# Antibody substitutions at the TusB interface

The target is TusB from Photorhabdus laumondii subsp. laumondii. The binder, an antibody Fv, covers a site made of helices, strands and loops, where charged and hydrophobic side chains lie close together. All structures here are modelled, so every effect on binding is a prediction and not a measurement.

Target: MLYTVGRSPYQCDFNVISKLLARGDDILFIQDGVLAGIEGNCYLSALISCGAALYALKEDIEARGLDDQVSDKVQVIDYTDFVNLTVKHHQQFAW

Starting design: VH: QVQLVQSGAEVKKPGASVKVSCKASGYTFTNYIYHWVRQAPGQGLEWMGRIRTYFGHTKYAPRLQDRVTMTRDTSTSTVYMELSSLRSEDTAVYYCARLDPHGPGQSYWGQGTTVTVSS VL: DVVMTQSPLSLPVTLGQPASISCKSSQSLEEGNDLIMLNWFQQRPGQSPRRLIYEGSNRDSGVPDRFSGSGSGTDFTLKISRVEAEDVGVYYCMQDDQYPLTFGQGTRLEIK

Predicted starting complex, target first:
């Protein structure tokens, strides 16, 4: 399943998300959700340990000036790669 | 598949610089972090630094930060490591690597580039 | 810098027997949620390294199940349940909890 997260960790319950994630799932941080991919974020270790692939949208990282703060455990992708993730998964869930 | 192909062996004199290239196969080059790791003859592995290719941001080992520069060229899918003010202690095999952070996990390593620093 | 100390530095083993390699870190490599920032690499003679284990115990794709990683805190172990001839080489632990990334000194595995 593809999870798209558009709200910051202060605006949604990332503990619930981490319990639903499994190997083979992808999580994509967009908009204010990119804050969950920043080094030192307390939810990041839970997301990493679940085995899901972690992505953040380049455009949303750049717009917020966060380019030097993205965790090395989070892969930065562009909009074309986002479209490819949506093709890869039969189901998507906006969180 | 990602393949990492490095530039050929180099012989340098002390005080010179060397620039090693590492070309990645594939159009997703910018989505990854690339590490540089060196190995002196008969010695262990030493991490030199890494670059996030999308933004060009680097982190360097403090021992090398005054002499090392890592860059990338997105149009050729190539990362570079340049080491200046070479010393005999810099004689090593230099590896580039992509270490995938999520599952299924994989690592991809270049074949290595031998740099010999001798008078 | 986080210092990684391996033992033994040389490990002669008999084919078909188990092998165990220890790695100790100068500080805890545990993050929250049982995340362990410890990796194991193998370098066969004349070859580039390859990763065997990431996050303490997860095998990389294509790594045989005779390799296993375990440990917590500052003490970590790579085990080979039944050593085969192709396992000859040098094994390194590496931490990716803090920059700079640091390797252990290496353990040379040889067949008796």
């Amino acid at each position: 399943m593809l999870y798209t997260v558009g709200r910051s960790p202060y605006q949604c319950d990332f503990n619930v998300i981490s319990k639903l994630l499994a190997r083979g799932d992808d999580i994509l941080f967009i908009q204010d959700g990119v804050l969950a991919g920043i080094e030192g974020n307390c939810y990041l270790s839970a997301l990493i340990s679940c085995g899901a692939a972690l992505y953040a949208l380049k455009e949303d990282i750049e717009a917020r000036g966060l380019d030097d703060q993205v965790s090395d455990k989070v892969q930065v992708i562009d909009y074309t790669d986002f479209v490819n993730l949506t093709v890869k998964h039969h189901q998507q869930f906006a969180w | 598949q990602v393949q990492l192909v490095q530039s050929g062996a180099e012989v340098k004199k002390p005080g010179a610089s060397v620039k090693v290239s590492c070309k990645a196969s594939g159009y997703t080059f910018t989505n990854y972090i690339y590490h540089w790791v060196r190995q002196a003859p008969g010695q262990g592995l030493e991490w030199m630094g890494r670059i996030r290719t999308y933004f060009g941001h680097t982190k360097y080992a403090p021992r090398l930060q005054d002499r090392v520069t890592m860059t990338r060229d997105t149009s050729t899918s190539t990362v570079y490591m340049e080491l200046s003010s070479l010393r005999s202690e810099d004689t090593a095999v230099y590896y580039c690597a992509r270490l995938d952070p999520h599952g299924p996990g994989q690592s991809y390593w270049g074949q290595g580039t031998t740099v010999t620093v001798s008078s | 810098d986080v210092v990684m100390t391996q033992s033994p530095l040389s490990l002669p083993v008999t084919l078909g027997q188990p092998a165990s390699i220890s790695c100790k870190s100068s500080q805890s490599l545990e993050e929250g949620n049982d995340l362990i920032m410890l990796n194991w690499f193998q370098q066969r003679p004349g070859q580039s390294p390859r990763r065997l284990i990431y996050e303490g115990s997860n095998r990389d794709s294509g790594v045989p199940d005779r390799f296993s990683g375990s440990g917590s805190g500052t003490d970590f172990t790579l085990k080979i349940s039944r050593v085969e001839a192709e396992d000859v080489g040098v094994y390194y632990c590496m931490q990716d909890d803090q920059y700079p990334l640091t390797f252990g000194q290496g353990t040379r595995l040889e067949i008796k």

Numbering is sequential along each chain. Antibody residues are marked heavy-chain or light-chain, and unmarked residues belong to TusB. Each step modifies the working design, the best so far, and is compared with it.

## The CDR-H2 face and its neighbours

Step 1 combines heavy-chain Y32K/Y54D with light-chain N33F. The first tyrosine touches Q75, the second K58 and V76 to D78, and the asparagine S45 and A46. Predicted binding holds steady, so the start stays. The lysine hydrogen-bonds to Q75, the aspartate keeps K58 and V76, and the phenylalanine covers S45 and A46, suggesting an even trade.

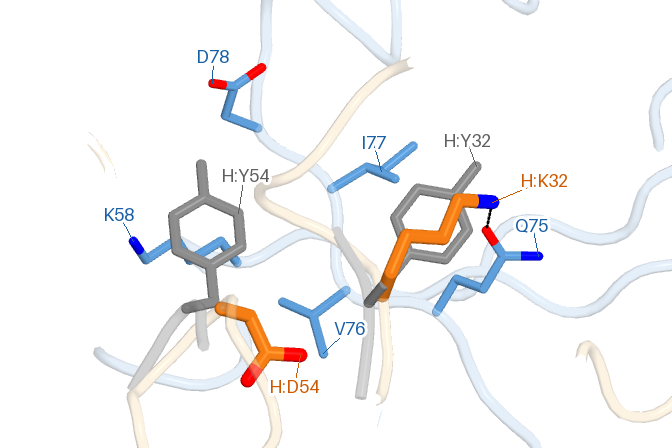
Heavy-chain Y32K/Y54D near K58, Q75 and V76, with old side chains gray, new ones orange and target residues blue. Each close-up shows one of several predicted models, with close polar atoms joined by dashes; the text counts only contacts that most of the models share.

Step 2 makes heavy-chain F55W/P101L and light-chain L35Y. The phenylalanine rests on K58, I61, E62, D67 and V76, the proline on K73, and the leucine on S45 and I48. Per the model, the set probably boosts affinity, and it is kept. The tryptophan hydrogen-bonds to E62 and the tyrosine to K73, which the new leucine also touches. Rings that offer a polar group may help, though no substitution is isolated.

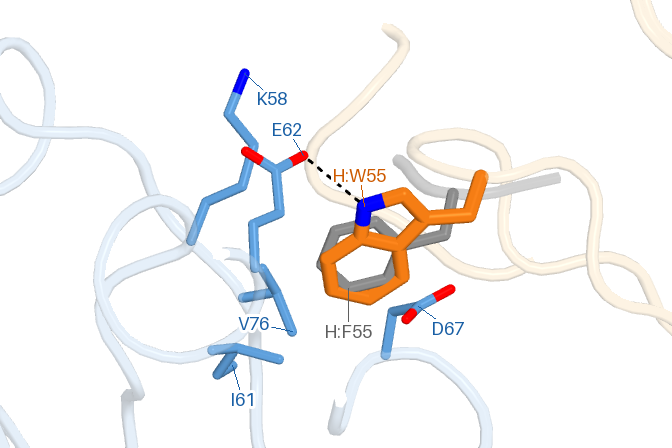
Heavy-chain F55W among K58, I61, E62, D67 and V76.

Step 3, heavy-chain Y54A/H57N, replaces the tyrosine over K58 and V76 to D78 and a histidine against D67 and D68. Modelled binding is slightly improved, and both carry forward. The alanine only grazes K58, while the asparagine hydrogen-bonds to D68 and the D67 backbone. The tyrosine ring appears dispensable.

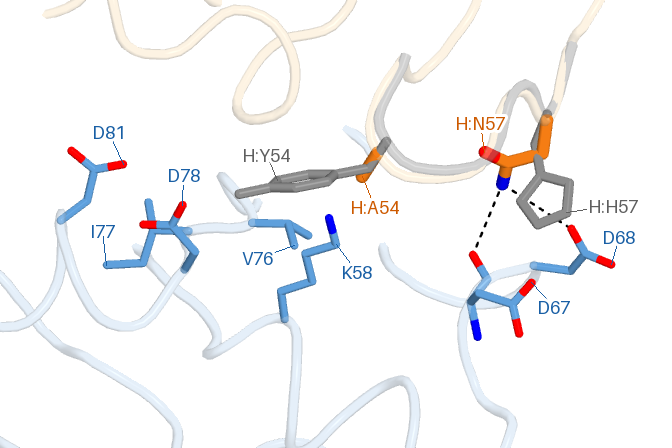
Heavy-chain Y54A/H57N near K58, D67, D68 and V76.

## Around D72 and I61

Step 4 makes heavy-chain I33N/W55F/P104E and light-chain I36V. The old heavy-chain residues meet D72, the patch around I61, and A53 respectively; the light-chain one has no lasting contact. The set is predicted to leave the interaction alone and is dropped. The asparagine hydrogen-bonds to D72, and the phenylalanine gives up the E62 bond. The glutamate pairs with K88 but approaches D26, so attraction and repulsion may cancel.

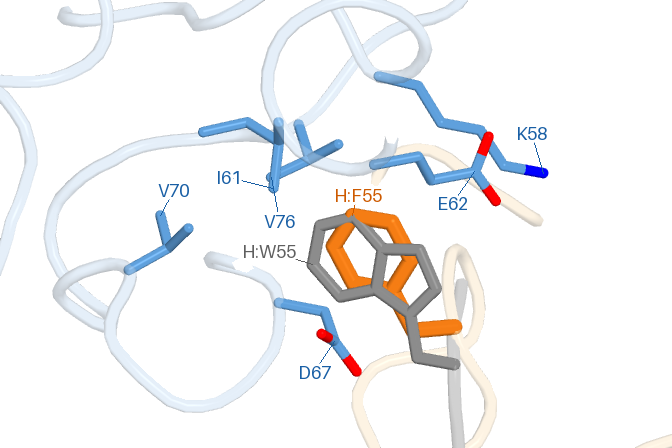
Heavy-chain W55F beside I61, E62 and V70.

Step 5 tries heavy-chain I33L/W55F, again at D72 and the I61 patch, with light-chain G32E, where the glycine has no stable partner. The computed effect is neutral, and nothing is kept. The leucine and phenylalanine cover much the same surfaces as before, which may explain the tie. The glutamate's backbone bonds to S49.

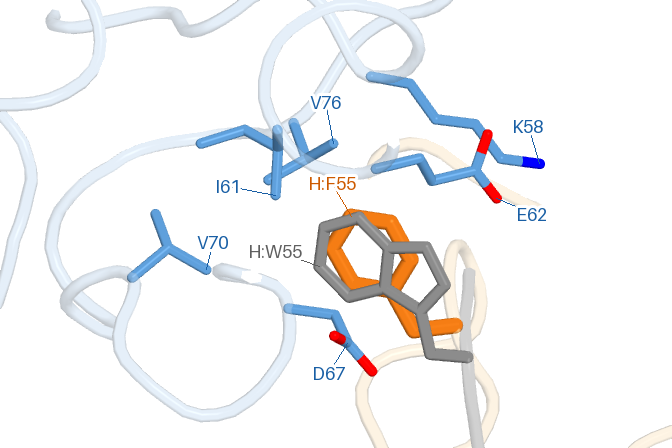
Heavy-chain W55F near K58, I61 and V76.

Step 6 joins heavy-chain W55F/P104E, at the I61 patch and A53, to light-chain G32P/M37F, where the glycine is free and the methionine skims K73. The predicted grip neither tightens nor loosens, so the working design stands. The proline's backbone bonds to S49, and the glutamate finds no partner. Light-chain F37 settles on K73 as heavy-chain L101 and light-chain Y35 lose contacts there, perhaps offsetting the gain.

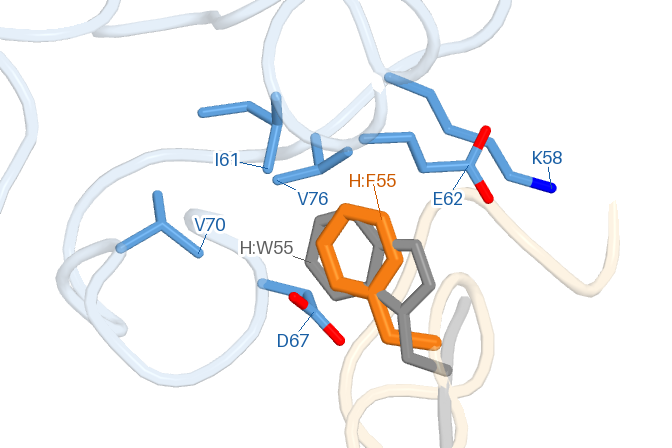
Heavy-chain W55F with I61, E62 and D67.

Step 7 is heavy-chain Y27S/I33E/K59H; of the old residues, only the isoleucine consistently touches TusB, at D72. Predicted binding deteriorates sharply, and the set is rejected. The modelled complex is too uncertain for its contacts to be read. Repulsion between the glutamate and D72 is plausible, but the other substitutions may contribute.

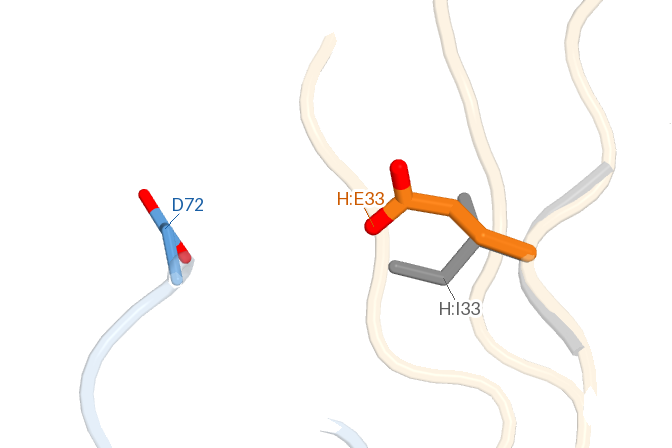
Heavy-chain I33E and D72, with the old binder laid onto the new pose.

## The light-chain edge: R23 and the I48 helix

Step 8 pairs heavy-chain I33P, at D72, with light-chain I36V/N58Y, where the isoleucine sits clear of TusB and the asparagine brushes R23. The model suggests slightly lower affinity, and the set is dropped. The tyrosine lies against R23 and hydrogen-bonds to it, the proline still meets D72, and the valine stays clear. Heavy-chain N31 loses I77 and D81 while heavy-chain F29 gains contacts, so the proline may be reshaping CDR-H1.

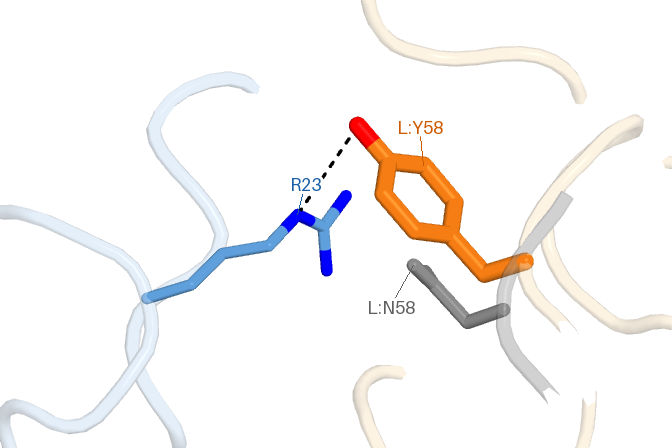
Light-chain N58Y beside R23.

Step 9 pairs heavy-chain I33L, at D72, with light-chain E31L/M37F/N58Y, whose old residues touch S45 and, faintly, K73 and R23. The set is predicted to strengthen the interaction and joins the working design. Light-chain L31 spreads over S45, I48 and S49, light-chain F37 meets I48 and K73, and light-chain Y58 bonds to R23. Heavy-chain L33 keeps D72. Better burial of hydrophobic I48 is a likely contributor.

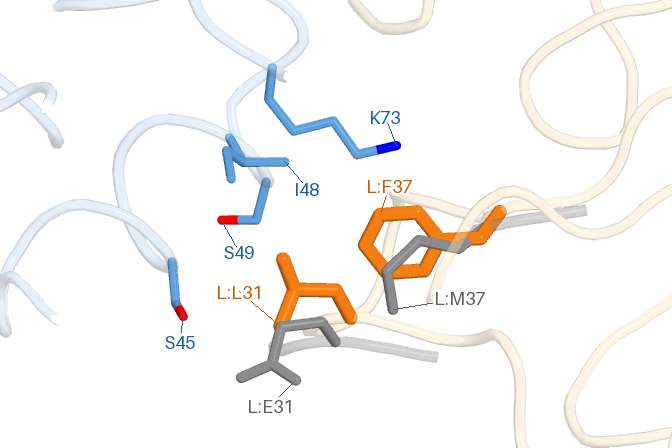
Light-chain E31L/M37F with S45, I48, S49 and K73.

## The I61 patch and the D81 rim

Step 10 makes heavy-chain Y32N/W55Y and light-chain Y35L, replacing rings on Q75, the I61 patch, and I48, S49 and G51. The computed effect is a reduction in binding, so none is kept. The asparagine leaves Q75, the new tyrosine bonds to the K58 backbone instead of E62, and the leucine retains I48 and S49. Light-chain D96 also loses its salt bridge to K73, so the cost may be spread across the interface.

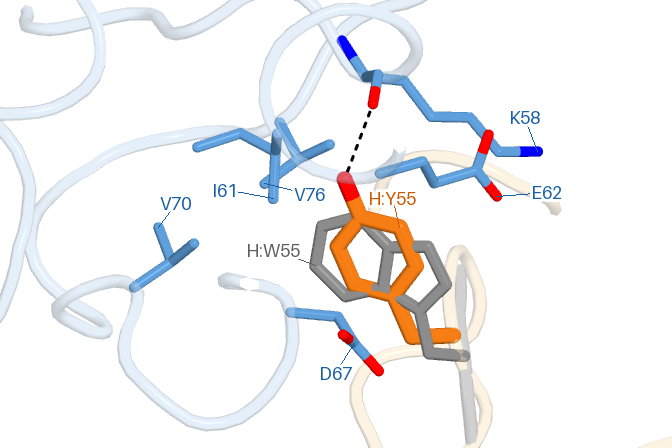
Heavy-chain W55Y among K58, I61 and E62.

Step 11 makes heavy-chain W55F/P104E/G105E and light-chain I36V. The tryptophan covers the I61 patch, the proline skims G51 and A53, and the others lack lasting contacts. The modelled grip is about the same, and the working design stays. The phenylalanine holds most of the patch, while one glutamate nears D26 and the other grazes Q75. Neither acid seems to find a useful partner.

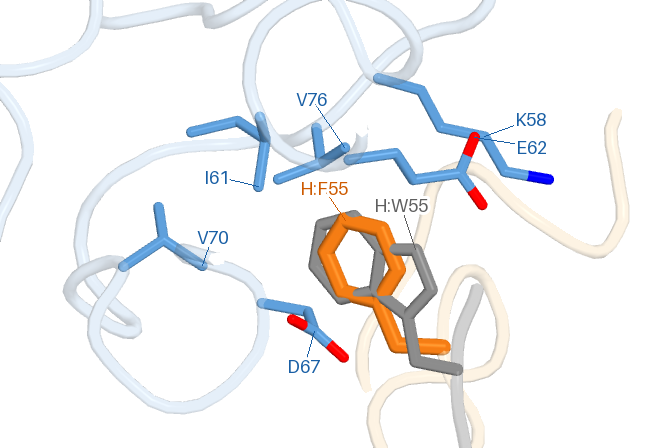
Heavy-chain W55F against I61, V70 and V76.

Step 12 combines heavy-chain N31M with light-chain Y58E. The asparagine touches I77 and hydrogen-bonds to D81, and the tyrosine bonds to R23. Predicted binding deteriorates, and both are discarded. The methionine touches I77 and D81 without the bond, and the glutamate hardly reaches R23 despite its opposite charge. Either loss could be responsible.

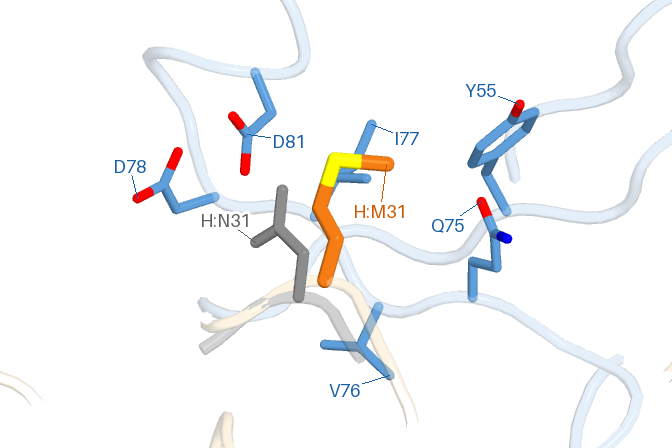
Heavy-chain N31M near Q75, I77 and D81.

## The D67 to K73 loop and its surroundings

Step 13 makes heavy-chain N57K/L101Y and light-chain D96Q. The asparagine bonds to the D67 backbone, the leucine's backbone bonds to K73, and the aspartate forms a salt bridge with K73. Computed binding is left essentially unchanged, and the set is not kept. The lysine pairs with D67 and D68 and the tyrosine covers D72 and K73, but the glutamine only skims K73. Charge pairing gained in one place may balance that lost in another.

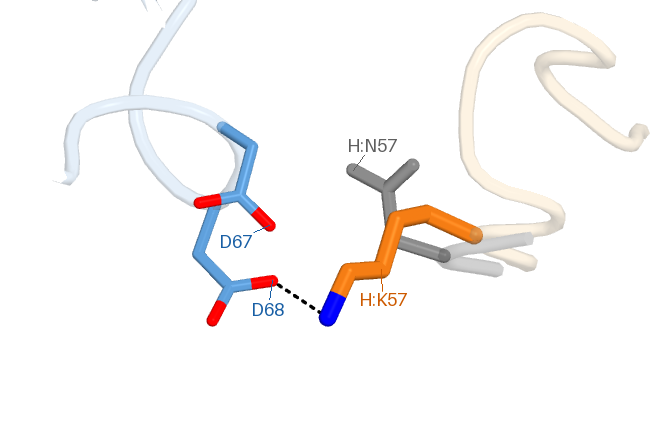
Heavy-chain N57K beside D67 and D68.

Step 14 is heavy-chain K59N/H102Q. The lysine grazes D72, while the histidine nestles among I48, G51, L54 and K73 and bonds to the A52 backbone. Per the model, affinity probably does not change, so the working design remains. The asparagine has no steady partner. The glutamine fills much the same space and bonds to the I48 and A52 backbones, apparently an adequate stand-in.

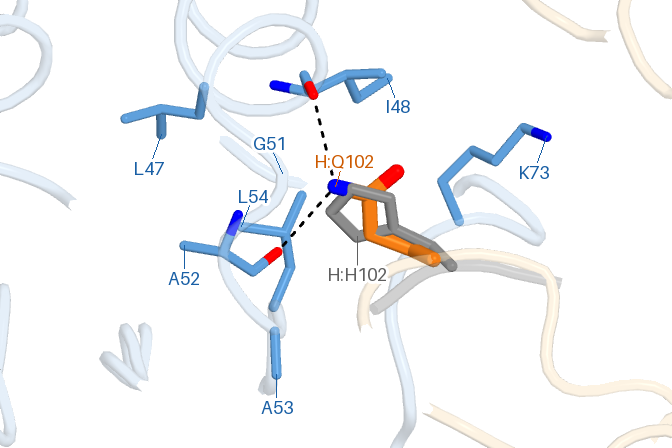
Heavy-chain H102Q among I48, A52, L54 and K73.

Step 15, heavy-chain L33P/D100Q, replaces the leucine on D72 and an aspartate with no regular contact. The pair is expected to leave the interaction as it is, and is dropped. The proline loses D72, while the glutamine bonds to that residue's backbone and touches Q75, possibly compensating.

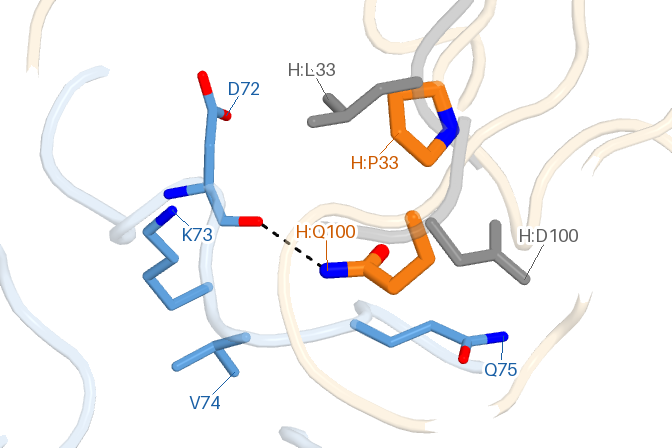
Heavy-chain L33P/D100Q along D72 to Q75.

Step 16 makes heavy-chain W55F/D100Q and light-chain G32E; only the tryptophan, on the I61 patch, has steady contacts beforehand. The predicted effect is a slight improvement, and the set is kept. The phenylalanine retains most of the patch, the glutamine brushes Q75, and the glutamate skims S45, A46 and S49. These light touches explain little, though new hydrogen bonds from the heavy-chain N31 backbone to Q75 and from light-chain N33 to S49 may help.

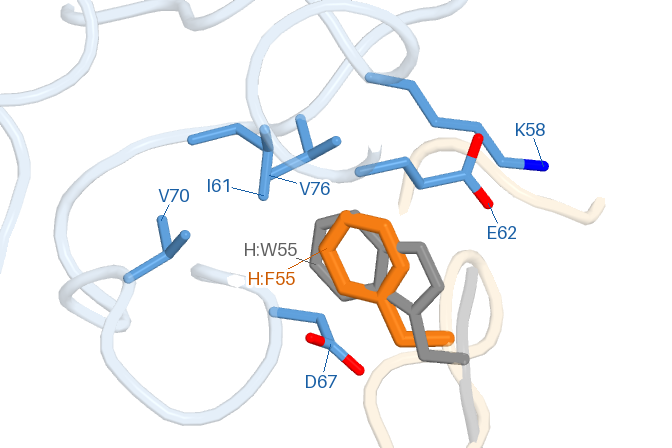
Heavy-chain W55F with K58, I61, E62 and V76.

Step 17 combines heavy-chain T53A/S107P, both without lasting contacts, with light-chain Y99L, where the tyrosine hydrogen-bonds to D72. The modelled grip neither tightens nor loosens, and nothing is kept. The leucine scarcely reaches D72 and light-chain D96 loses its K73 salt bridge. Heavy-chain Q100 bonds to Q75 and light-chain F37 regains I48, which may make up the difference.

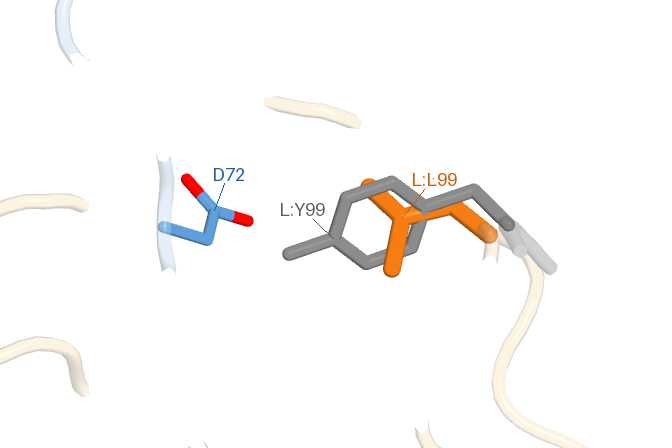
Light-chain Y99L beside D72.

## The whole interface

The best design comes from step 16 and is predicted to bind far better than the start. It carries heavy-chain I33L/Y54A/H57N/D100Q/P101L and light-chain E31L/G32E/L35Y/M37F/N58Y.

Final design: VH: QVQLVQSGAEVKKPGASVKVSCKASGYTFTNYLYHWVRQAPGQGLEWMGRIRTAFGNTKYAPRLQDRVTMTRDTSTSTVYMELSSLRSEDTAVYYCARLQLHGPGQSYWGQGTTVTVSS VL: DVVMTQSPLSLPVTLGQPASISCKSSQSLELENDYIFLNWFQQRPGQSPRRLIYEGSYRDSGVPDRFSGSGSGTDFTLKISRVEAEDVGVYYCMQDDQYPLTFGQGTRLEIK

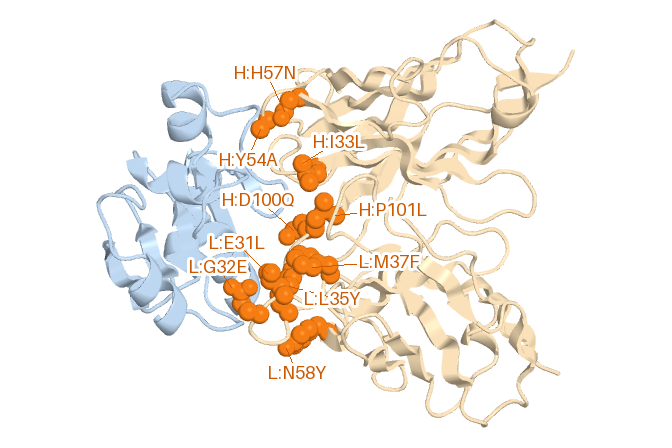
The final complex, with TusB pale blue, the antibody pale orange and side chains that differ from the start as orange spheres.

The predictions favor complementary charge at the centre of the site. Heavy-chain R50 and R52, which are never varied, pair with D72, and light-chain D96 pairs with K73. Around them, the favored design has hydrophobic or aromatic side chains at light-chain 31, 35 and 37 over the I48 helix and K73, and tyrosine at light-chain 58 against R23. Either phenylalanine or tryptophan suits heavy-chain 55 on the I61 patch. Heavy-chain 31, 57 and 102 suit hydrogen-bonding side chains, while heavy-chain 54 can be small.

The predictions argue most strongly against the set that puts an acid at heavy-chain 33, beside D72, where leucine or isoleucine serves well. They also disfavor giving up the hydrogen bonds to D81 and R23 together, and the set that strips the rings from heavy-chain 32 and light-chain 35. Every step changes several residues, so each preference at a single position remains an inference.